The binder covers a patch of an Exiguobacterium flagellar protein formed by two helical stretches and their adjoining loops. The helices offer nonpolar side chains among charged ones, and the loop between them is rich in charge.

Target sequence: MDVLNCKTCGKLFVRQSSDLCVDCIRKDHTDFEKVREFLRERRKVRTSPVDVEMTIGVKKENVYRYIKEGRLLISEISQMEIMCESCGKPSRDGTICAECREKLRRDLAQAMLDSSAPSKPRTYRT

Starting binder, a 112-residue nanobody (VHH): EVQLVESGGGLVQAGGSLRLSCVASGITLAGSWLAWYRQPPGNERDWVATIGDSTTLYADSVKGRFTVSRDNAKNTLYLQMNSLEPEDTATYYCWDNSNKIWGQGTLVTVSS

Computed backbone of the complex, before any changes:
């Protein structure tokens, strides 16, 4: 039996399947559904995470998180006005625009080619 | 000129009811997503309720007690507040998402 502090509110709870307490999970689900309802009714209007926060009271940070977690449909994301976290320019397909993703991919590939330091012990990745 | 003006606030005893109005001038509310917020004394502005074309949304703390509605012919947003409690004491503001403007607020005080 794992007793943890909730990552969002700090309350002690018995962990079942998440690092969040039941109340925070329910609140997050409710907030997510509010965002989807709002976007559904505004299908033809570009909407920013700031617009969401100001209009239905869901923090813009949570809207960005829903995008990063892949919880919103591509059609919902594509009609949103999102700014790339890397360059600050508009992005239509995530929180990092396609140009910045491609640059990151190239930079990582070059870093692998430049490997000259002892590597860390191998770890399992998901 | 463009403005939103709230009214209907006042002093009411716990368990009572009030109906707030938000009248727009210089703009039309029809087609806009509109919201009510409240700012308790010494606290941040908190979201209360929202109305779109076919959608109404409520904060958990007011569900079942508050009803948001609109009358587009009168260019007015309403908030019906029933079963009021002392924690509902706040300045209430309306918000128009399409025009990005706030009203000036109306004070609601709920005495125990």
């Amino acid at each position: 039996m794992d007793v943890l502090n909730c990552k969002t509110c700090g309350k002690l709870f018995v962990r079942q399947s998440s690092d969040l307490c039941v109340d925070c999970i329910r609140k997050d689900h409710t907030d997510f559904e509010k965002v989807r309802e709002f976007l559904r009714e505004r299908r033809k209007v570009r909407t920013s995470p700031v617009d969401v926060e100001m209009t239905i009271g869901v923090k813009k940070e949570n809207v960005y998180r829903y995008i990063k977690e892949g919880r919103l449909l591509i059609s919902e994301i594509s009609q949103m006005e999102i700014m790339c976290e890397s360059c600050g320019k508009p992005s239509r397909d995530g929180t990092i625009c396609a140009e910045c993703r491609e640059k990151l991919r190239r930079d990582l590939a070059q870093a692998m080619l430049d490997s000259s330091a002892p590597s860390k012990p191998r770890t399992y990745r998901t | 000129e463009v403005q939103l003006v709230e009214s209907g606030g006042g002093l009411v005893q716990a368990g009572g009811s009030l109906r707030l109005s938000c009248v727009a001038s210089g703009i039309t509310l029809a087609g806009s997503w509109l919201a009510w917020y409240r700012q308790p004394p010494g606290n941040e502005r908190d979201w209360v309720a929202t109305i779109g074309d076919s959608t109404t949304l409520y904060a958990d703390s007011v569900k079942g007690r508050f009803t948001v509605s609109r009358d587009n012919a009168k260019n007015t947003l309403y908030l019906q507040m029933n079963s009021l409690e002392p924690e509902d004491t706040a300045t209430y503001y309306c918000w128009d998402n399409s025009n990005k403007i706030w009203g000036q607020g109306t004070l609601v005080t709920v005495s125990s």

Numbering runs sequentially along each chain and follows no antibody scheme. On the target, one helix carries K34, E37 and F38, the loop carries E41 through V45, and the other helix carries D51, M54, T55 and I56. The nanobody meets this surface with its three variable loops (CDR1 to CDR3) and framework residues including Y37, W47 and W102. All structures and binding effects here are computed, not measured. Each mutant is made from, and compared with, the best design so far, called the parent.

## Mutant 1: A35L

Binder A35, in CDR1, only grazes target T55. A35L appears to impair predicted binding severely. No reliable bound arrangement emerges, which suggests that there is too little room here for the branched side chain of leucine.

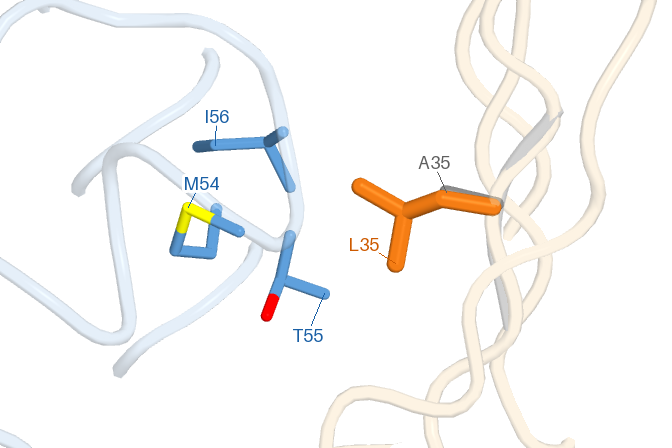
A35L overlaid on the parent's pose near target M54, T55 and I56, with the old side chain gray, the new one orange and target residues blue. These views use one predicted model apiece and draw its polar contacts as dashes; the text follows the consensus of the predictions, so the two can differ.

## Mutant 2: T50R

Here T50R is examined. Binder T50, in CDR2, rests against target T55 and I56 and hydrogen-bonds to the backbone of the former. Predicted binding is greatly diminished, and the mutant cannot be placed with confidence. A long, charged arginine probably fits poorly against this compact, largely nonpolar spot.

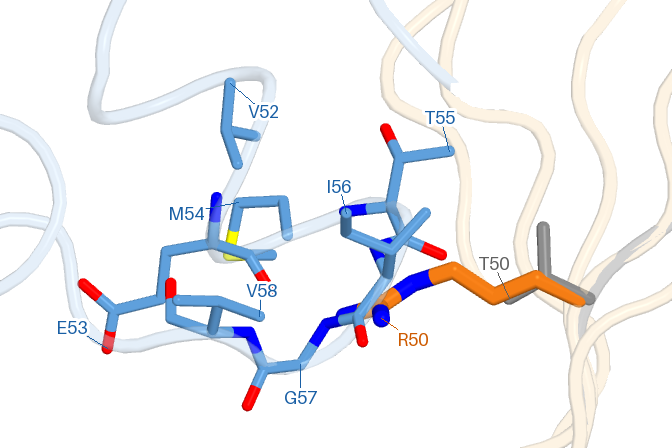
T50R overlaid on the parent's pose, beside target residues V52 through V58.

## Mutant 3: L57F

Binder L57, in CDR2, lies against target K34 and I56. Binding is evaluated for L57F, which is predicted to help. Phenylalanine keeps both contacts and adds target E37, probably because its broad ring covers more of the helix. Elsewhere, binder W95 gains a hydrogen bond to target T55 and binder K100 packs against target D51, although binder D53 now sits near the like-charged target E41. This mutant becomes the parent.

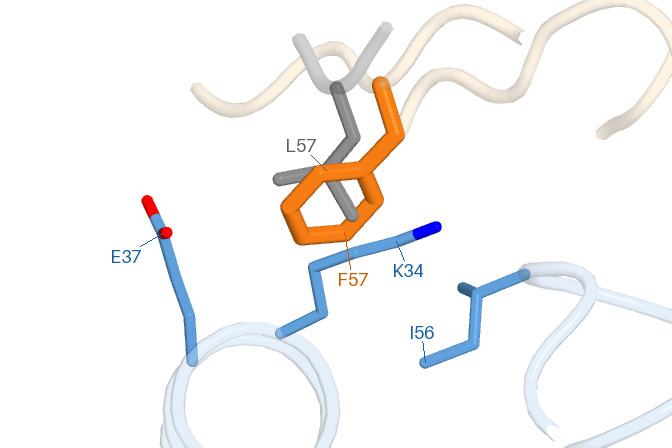
L57F with target K34, E37 and I56.

## Mutant 4: S98N

Binder S98, in CDR3, makes no lasting contact with the target. The computed effect of S98N on binding is neutral. Asparagine finds no partner either, and the newly gained contacts of binder W95 and K100 lapse, which suggests that they contribute little. Serine stays.

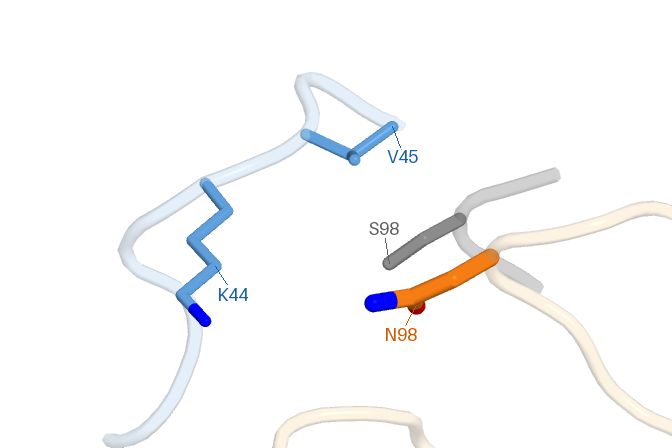
S98N with target K44 and V45.

## Mutant 5: W33L

Binder W33, in CDR1, spreads across target F38, E41 and T55. By the model's reckoning, W33L is a far weaker binder than the parent. No dependable complex is found. Leucine is also hydrophobic, but it probably lacks the breadth that lets tryptophan bridge both helices and the loop.

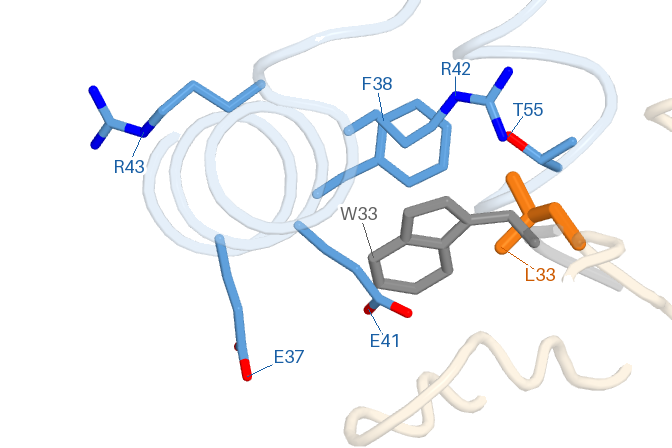
W33L among target E37, F38, E41, R42, R43 and T55.

## Mutant 6: A30S

Binder A30, in CDR1, just brushes target K44. A30S appears to have no effect on predicted binding. Serine makes no persistent contact, so its added hydroxyl presumably faces solvent. The parent keeps alanine.

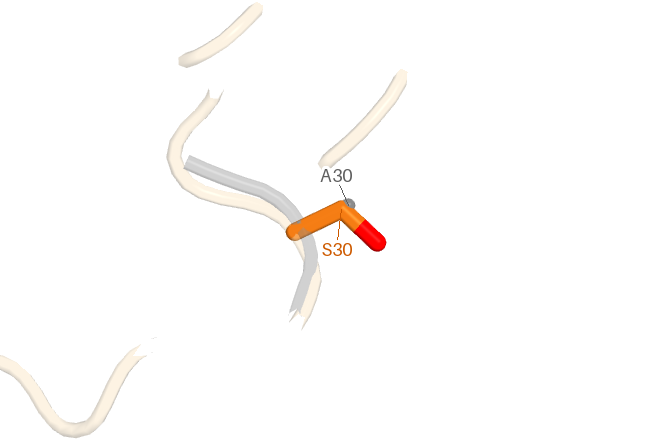
A30S, with no target residue near enough to be drawn.

## Mutant 7: G52D

Here G52D is examined, at a CDR2 glycine in marginal contact with target E41. Modelled binding is sharply diminished, with no convincing placement of the binder. Repulsion between the two carboxylates is one possible cause, and crowding by the new side chain is another.

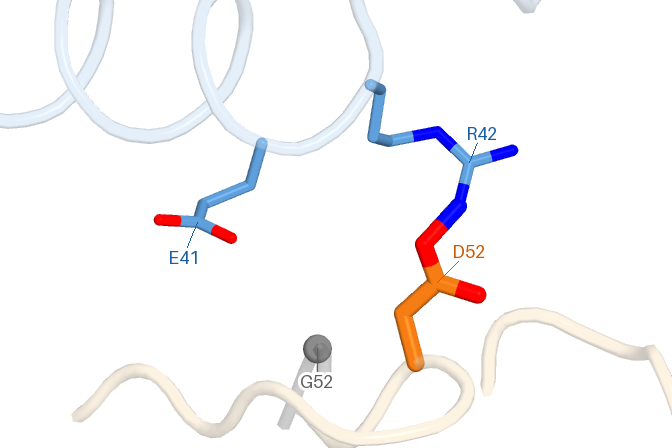
G52D with target E41 and R42.

## Mutant 8: K100R

Binder K100, in CDR3, leans on target D51 and forms a salt bridge with it. Binding is evaluated for K100R, which is predicted neither to help nor to hurt. Arginine loses the packing but preserves the salt bridge, as suits an exchange of one positive side chain for another. Lysine is retained.

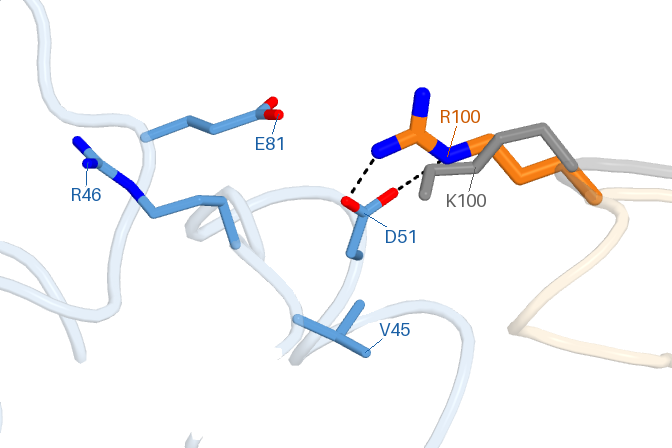
K100R with target V45, R46, D51 and E81.

## Mutant 9: D53S+F57L

In CDR2, binder D53 touches target E41 and forms a backbone hydrogen bond with it despite their like charges, while binder F57 covers target K34, E37 and I56. The prediction for D53S+F57L is strongly unfavorable. The binder has no well-defined position. Any relief of repulsion seems outweighed by loss of the ring, a change in loop shape, or both; the pair cannot separate these.

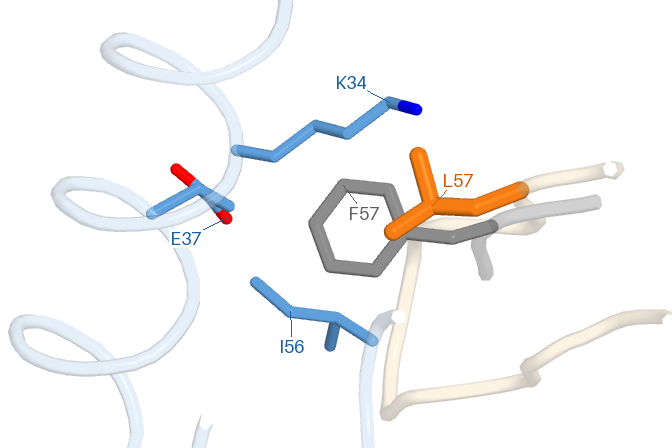
The F57L substitution with target K34, E37 and I56.

## Mutant 10: D53A+F57I

D53A+F57I again replaces the aspartate beside target E41 and the ring over target K34, E37 and I56. By the model's reckoning, this mutant binds much more weakly than the parent. It yields no trustworthy complex. Isoleucine may be a poor stand-in for a flat ring, but the alanine could share responsibility.

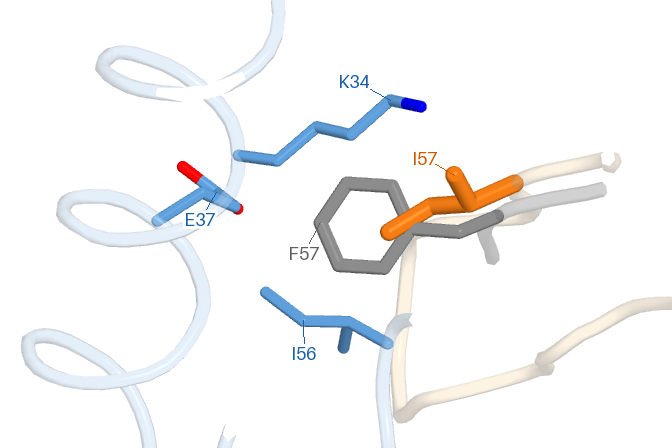
The F57I substitution with target K34, E37 and I56.

## Mutant 11: K100N

K100N removes the CDR3 charge that pairs with target D51. It appears to leave predicted binding unchanged. Asparagine holds no steady contact, and binder Y37, T50 and W95 lose interactions with target M54, I56 and T55, respectively. The salt bridge thus seems dispensable, perhaps because water competes for both charges. The parent stays as it is.

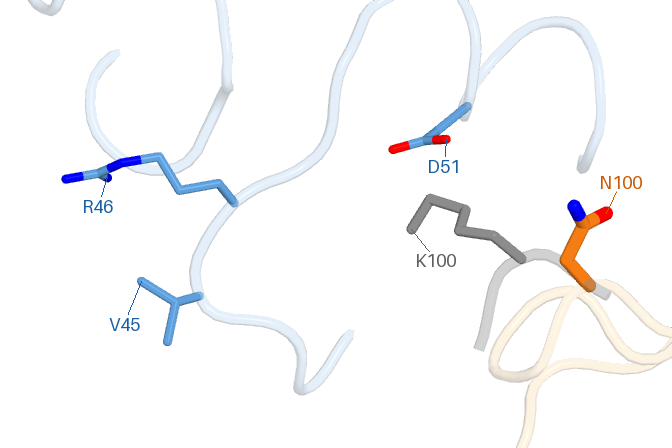
K100N with target V45, R46 and D51.

## Mutant 12: G52R

Here G52R is examined, placing a positive charge where the binder's glycine skims target E41. Expected binding is greatly diminished, and no credible pose results. Since both charges fare badly at this position, limited space or a need for glycine's backbone freedom is a likelier explanation than electrostatics.

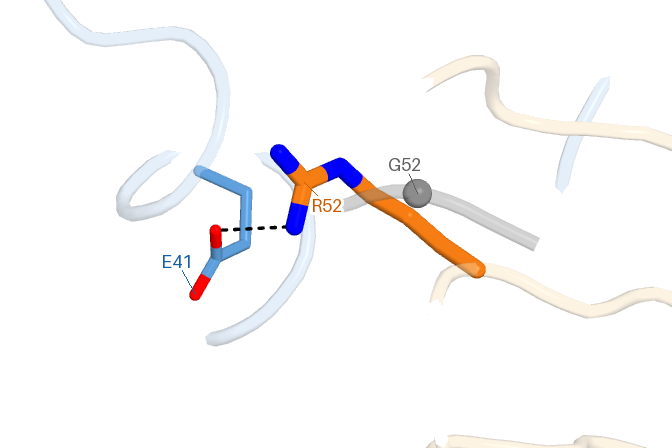
G52R with target E41.

## Mutant 13: T50V

Binder T50 contacts target T55 and I56 and hydrogen-bonds to the target backbone. Binding is evaluated for T50V, which is predicted to help. Valine gives up that bond but still presses against both residues; binder W95 also loses its hydrogen bond to target T55. Valine has nearly the shape of threonine, with a methyl replacing the hydroxyl, so the site seems to prefer a small nonpolar group, consistent with the arginine result. T50V joins L57F in the parent.

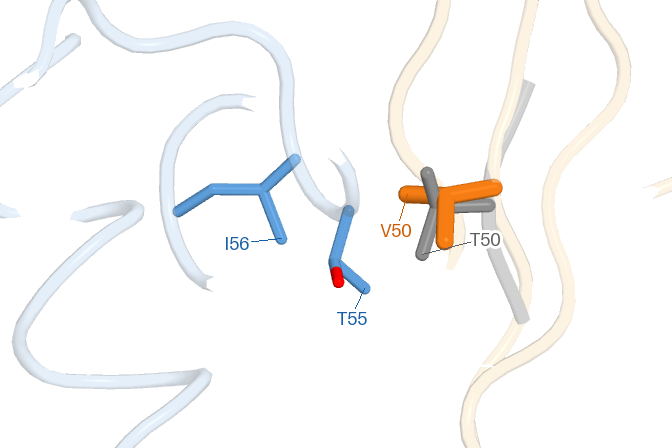
T50V with target T55 and I56.

## Mutant 14: N97K

Binder N97, in CDR3, sits against target T55 and hydrogen-bonds to it. N97K is computed to be highly unfavorable for binding. The binder shifts, and lysine lies against target L104 and D107, forming a salt bridge with the latter near the like-charged target K103. Binder W33 and Y37 lose their packing with target I56 and M54, respectively. Lysine is probably too long to reproduce asparagine's close polar fit.

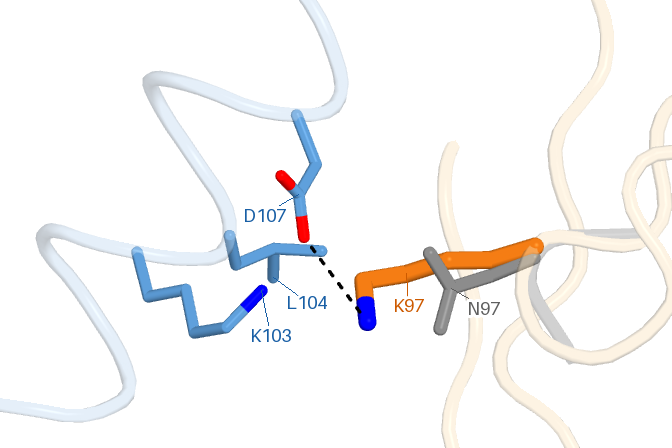
N97K with target K103, L104 and D107, the parent overlaid on the new pose.

## Mutant 15: T55Y+F57K

The binder's own T55, in CDR2, hydrogen-bonds to target E37 and E41 and rests on the former, while binder F57 covers target K34, E37 and I56. By the model's reckoning, T55Y+F57K is a weaker binder than the parent. It adopts a different pose, in which tyrosine touches target I96 and makes a backbone hydrogen bond with target E85, and lysine has no stable partner. Losing the small hydroxyl side chain, the ring, or both may loosen the original arrangement.

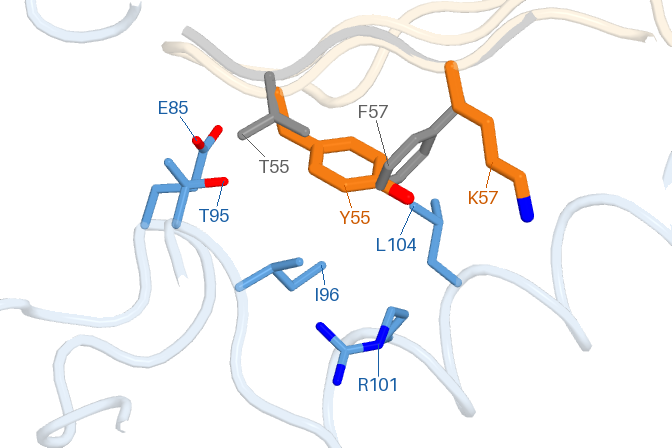
T55Y+F57K with target E85, T95, I96, R101 and L104, the parent overlaid on the new pose.

## Mutant 16: F57L

F57L restores the starting leucine in place of the ring over target K34, E37 and I56. It appears to impair predicted binding severely, leaving no reliable pose. This single substitution supports the value of the ring itself. The contacts do not explain why leucine allows a defined pose in the starting design but not alongside binder V50.

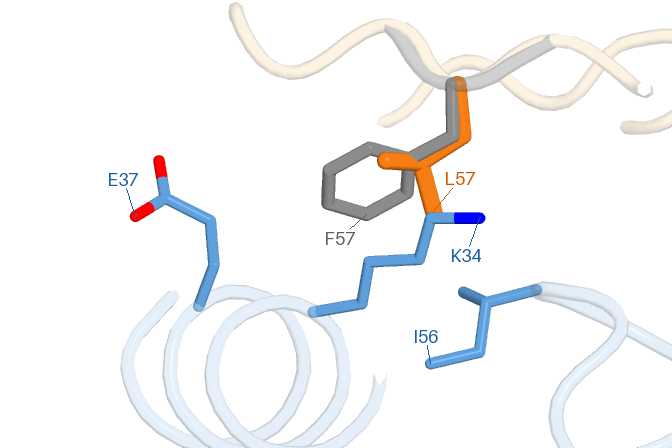
F57L overlaid on the parent's pose, with target K34, E37 and I56.

## Mutant 17: S32D+S54R

Here S32D+S54R is examined. In the parent, S32 of CDR1 only lightly touches target K44, and S54 of CDR2 scarcely reaches target E41. Predicted binding is enhanced. Aspartate packs against target K44 and forms a salt bridge with it, while arginine makes a backbone hydrogen bond with target E41, though no salt bridge. Each new charge is opposite to that of its target neighbor, which plausibly helps, but neither can be credited alone. Both enter the parent.

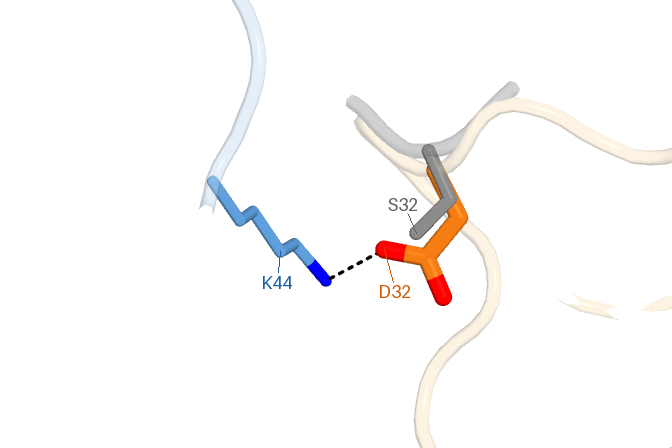
The S32D substitution with target K44.

## Mutant 18: G52L

Binding is evaluated for G52L, which puts an uncharged side chain on the glycine bordering target E41. It is predicted to hurt greatly. The binder takes up another pose, with leucine against target S86 and I96. Bulk without charge seems enough to disrupt the original fit.

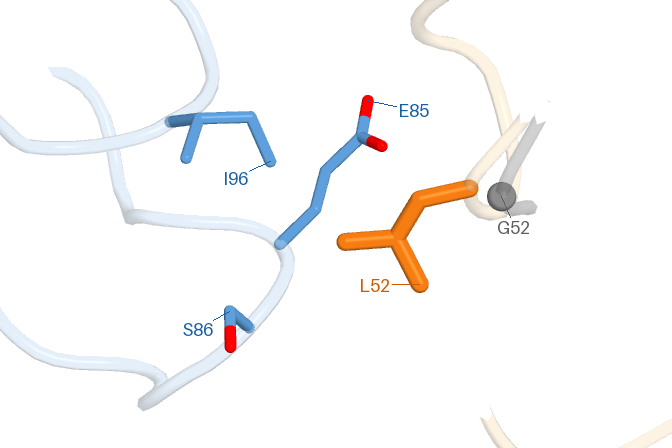
G52L with target E85, S86 and I96, the parent overlaid on the new pose.

## Mutant 19: G52A

G52A adds a methyl group to the same glycine next to target E41. The predicted effect on binding is very unfavorable, and no clear complex emerges. Since alanine fails like aspartate, arginine and leucine, this position probably requires either the close approach or the backbone angles that glycine permits.

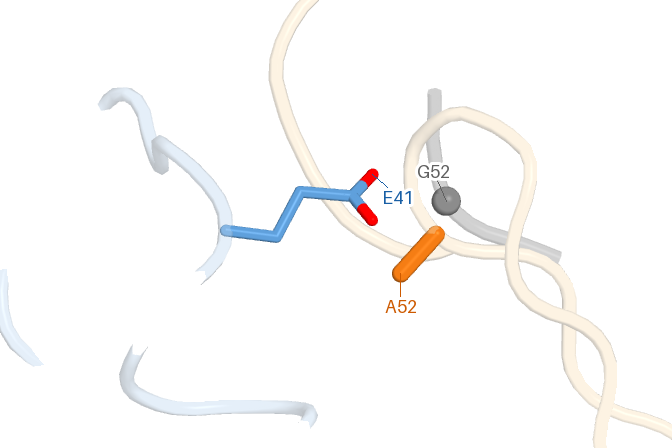
G52A overlaid on the parent's pose, with target E41.

## The resulting design

The best design overall carries S32D+T50V+S54R+L57F. It is predicted to bind far better than the starting nanobody, although confidence in its modelled interface is only moderate.

Final sequence: EVQLVESGGGLVQAGGSLRLSCVASGITLAGDWLAWYRQPPGNERDWVAVIGDRTTFYADSVKGRFTVSRDNAKNTLYLQMNSLEPEDTATYYCWDNSNKIWGQGTLVTVSS

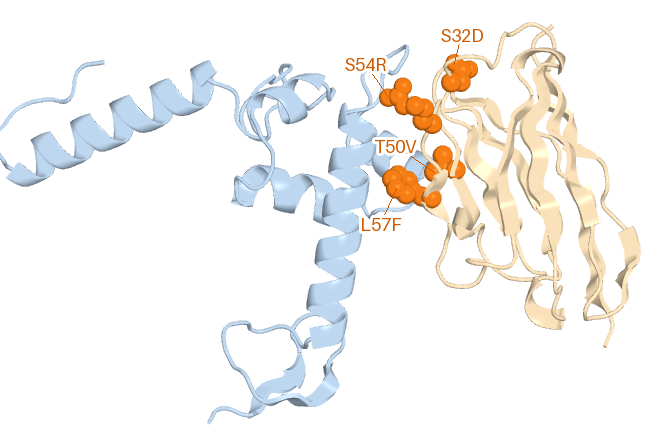
The final complex, with the target pale blue, the binder pale orange and side chains that differ from the start as orange spheres.

The predictions favor a binder that covers the target's helices with aromatic rings: W33 across target F38, E41 and T55, and F57 over target K34, E37 and I56. At target T55, they also favor the binder's small nonpolar V50 and short, hydrogen-bonding N97. Binder Y37, W47, W95 and W102 line target M54 through G57, although no substitution tests them. Along the charged loop, the favored pair is binder D32 facing target K44 together with binder R54 near target E41.

Binder positions 30, 98 and 100 tolerate the substitutions tried, without predicted gain. Binder D53 and T55, both in contact with target E41, are changed only together with position 57, so their separate needs remain unknown. Above all, the predictions argue against replacing the binder's rings at 33 and 57 with aliphatic side chains, adding bulk at 35, placing long charged residues at 50 or 97, and giving up glycine at 52.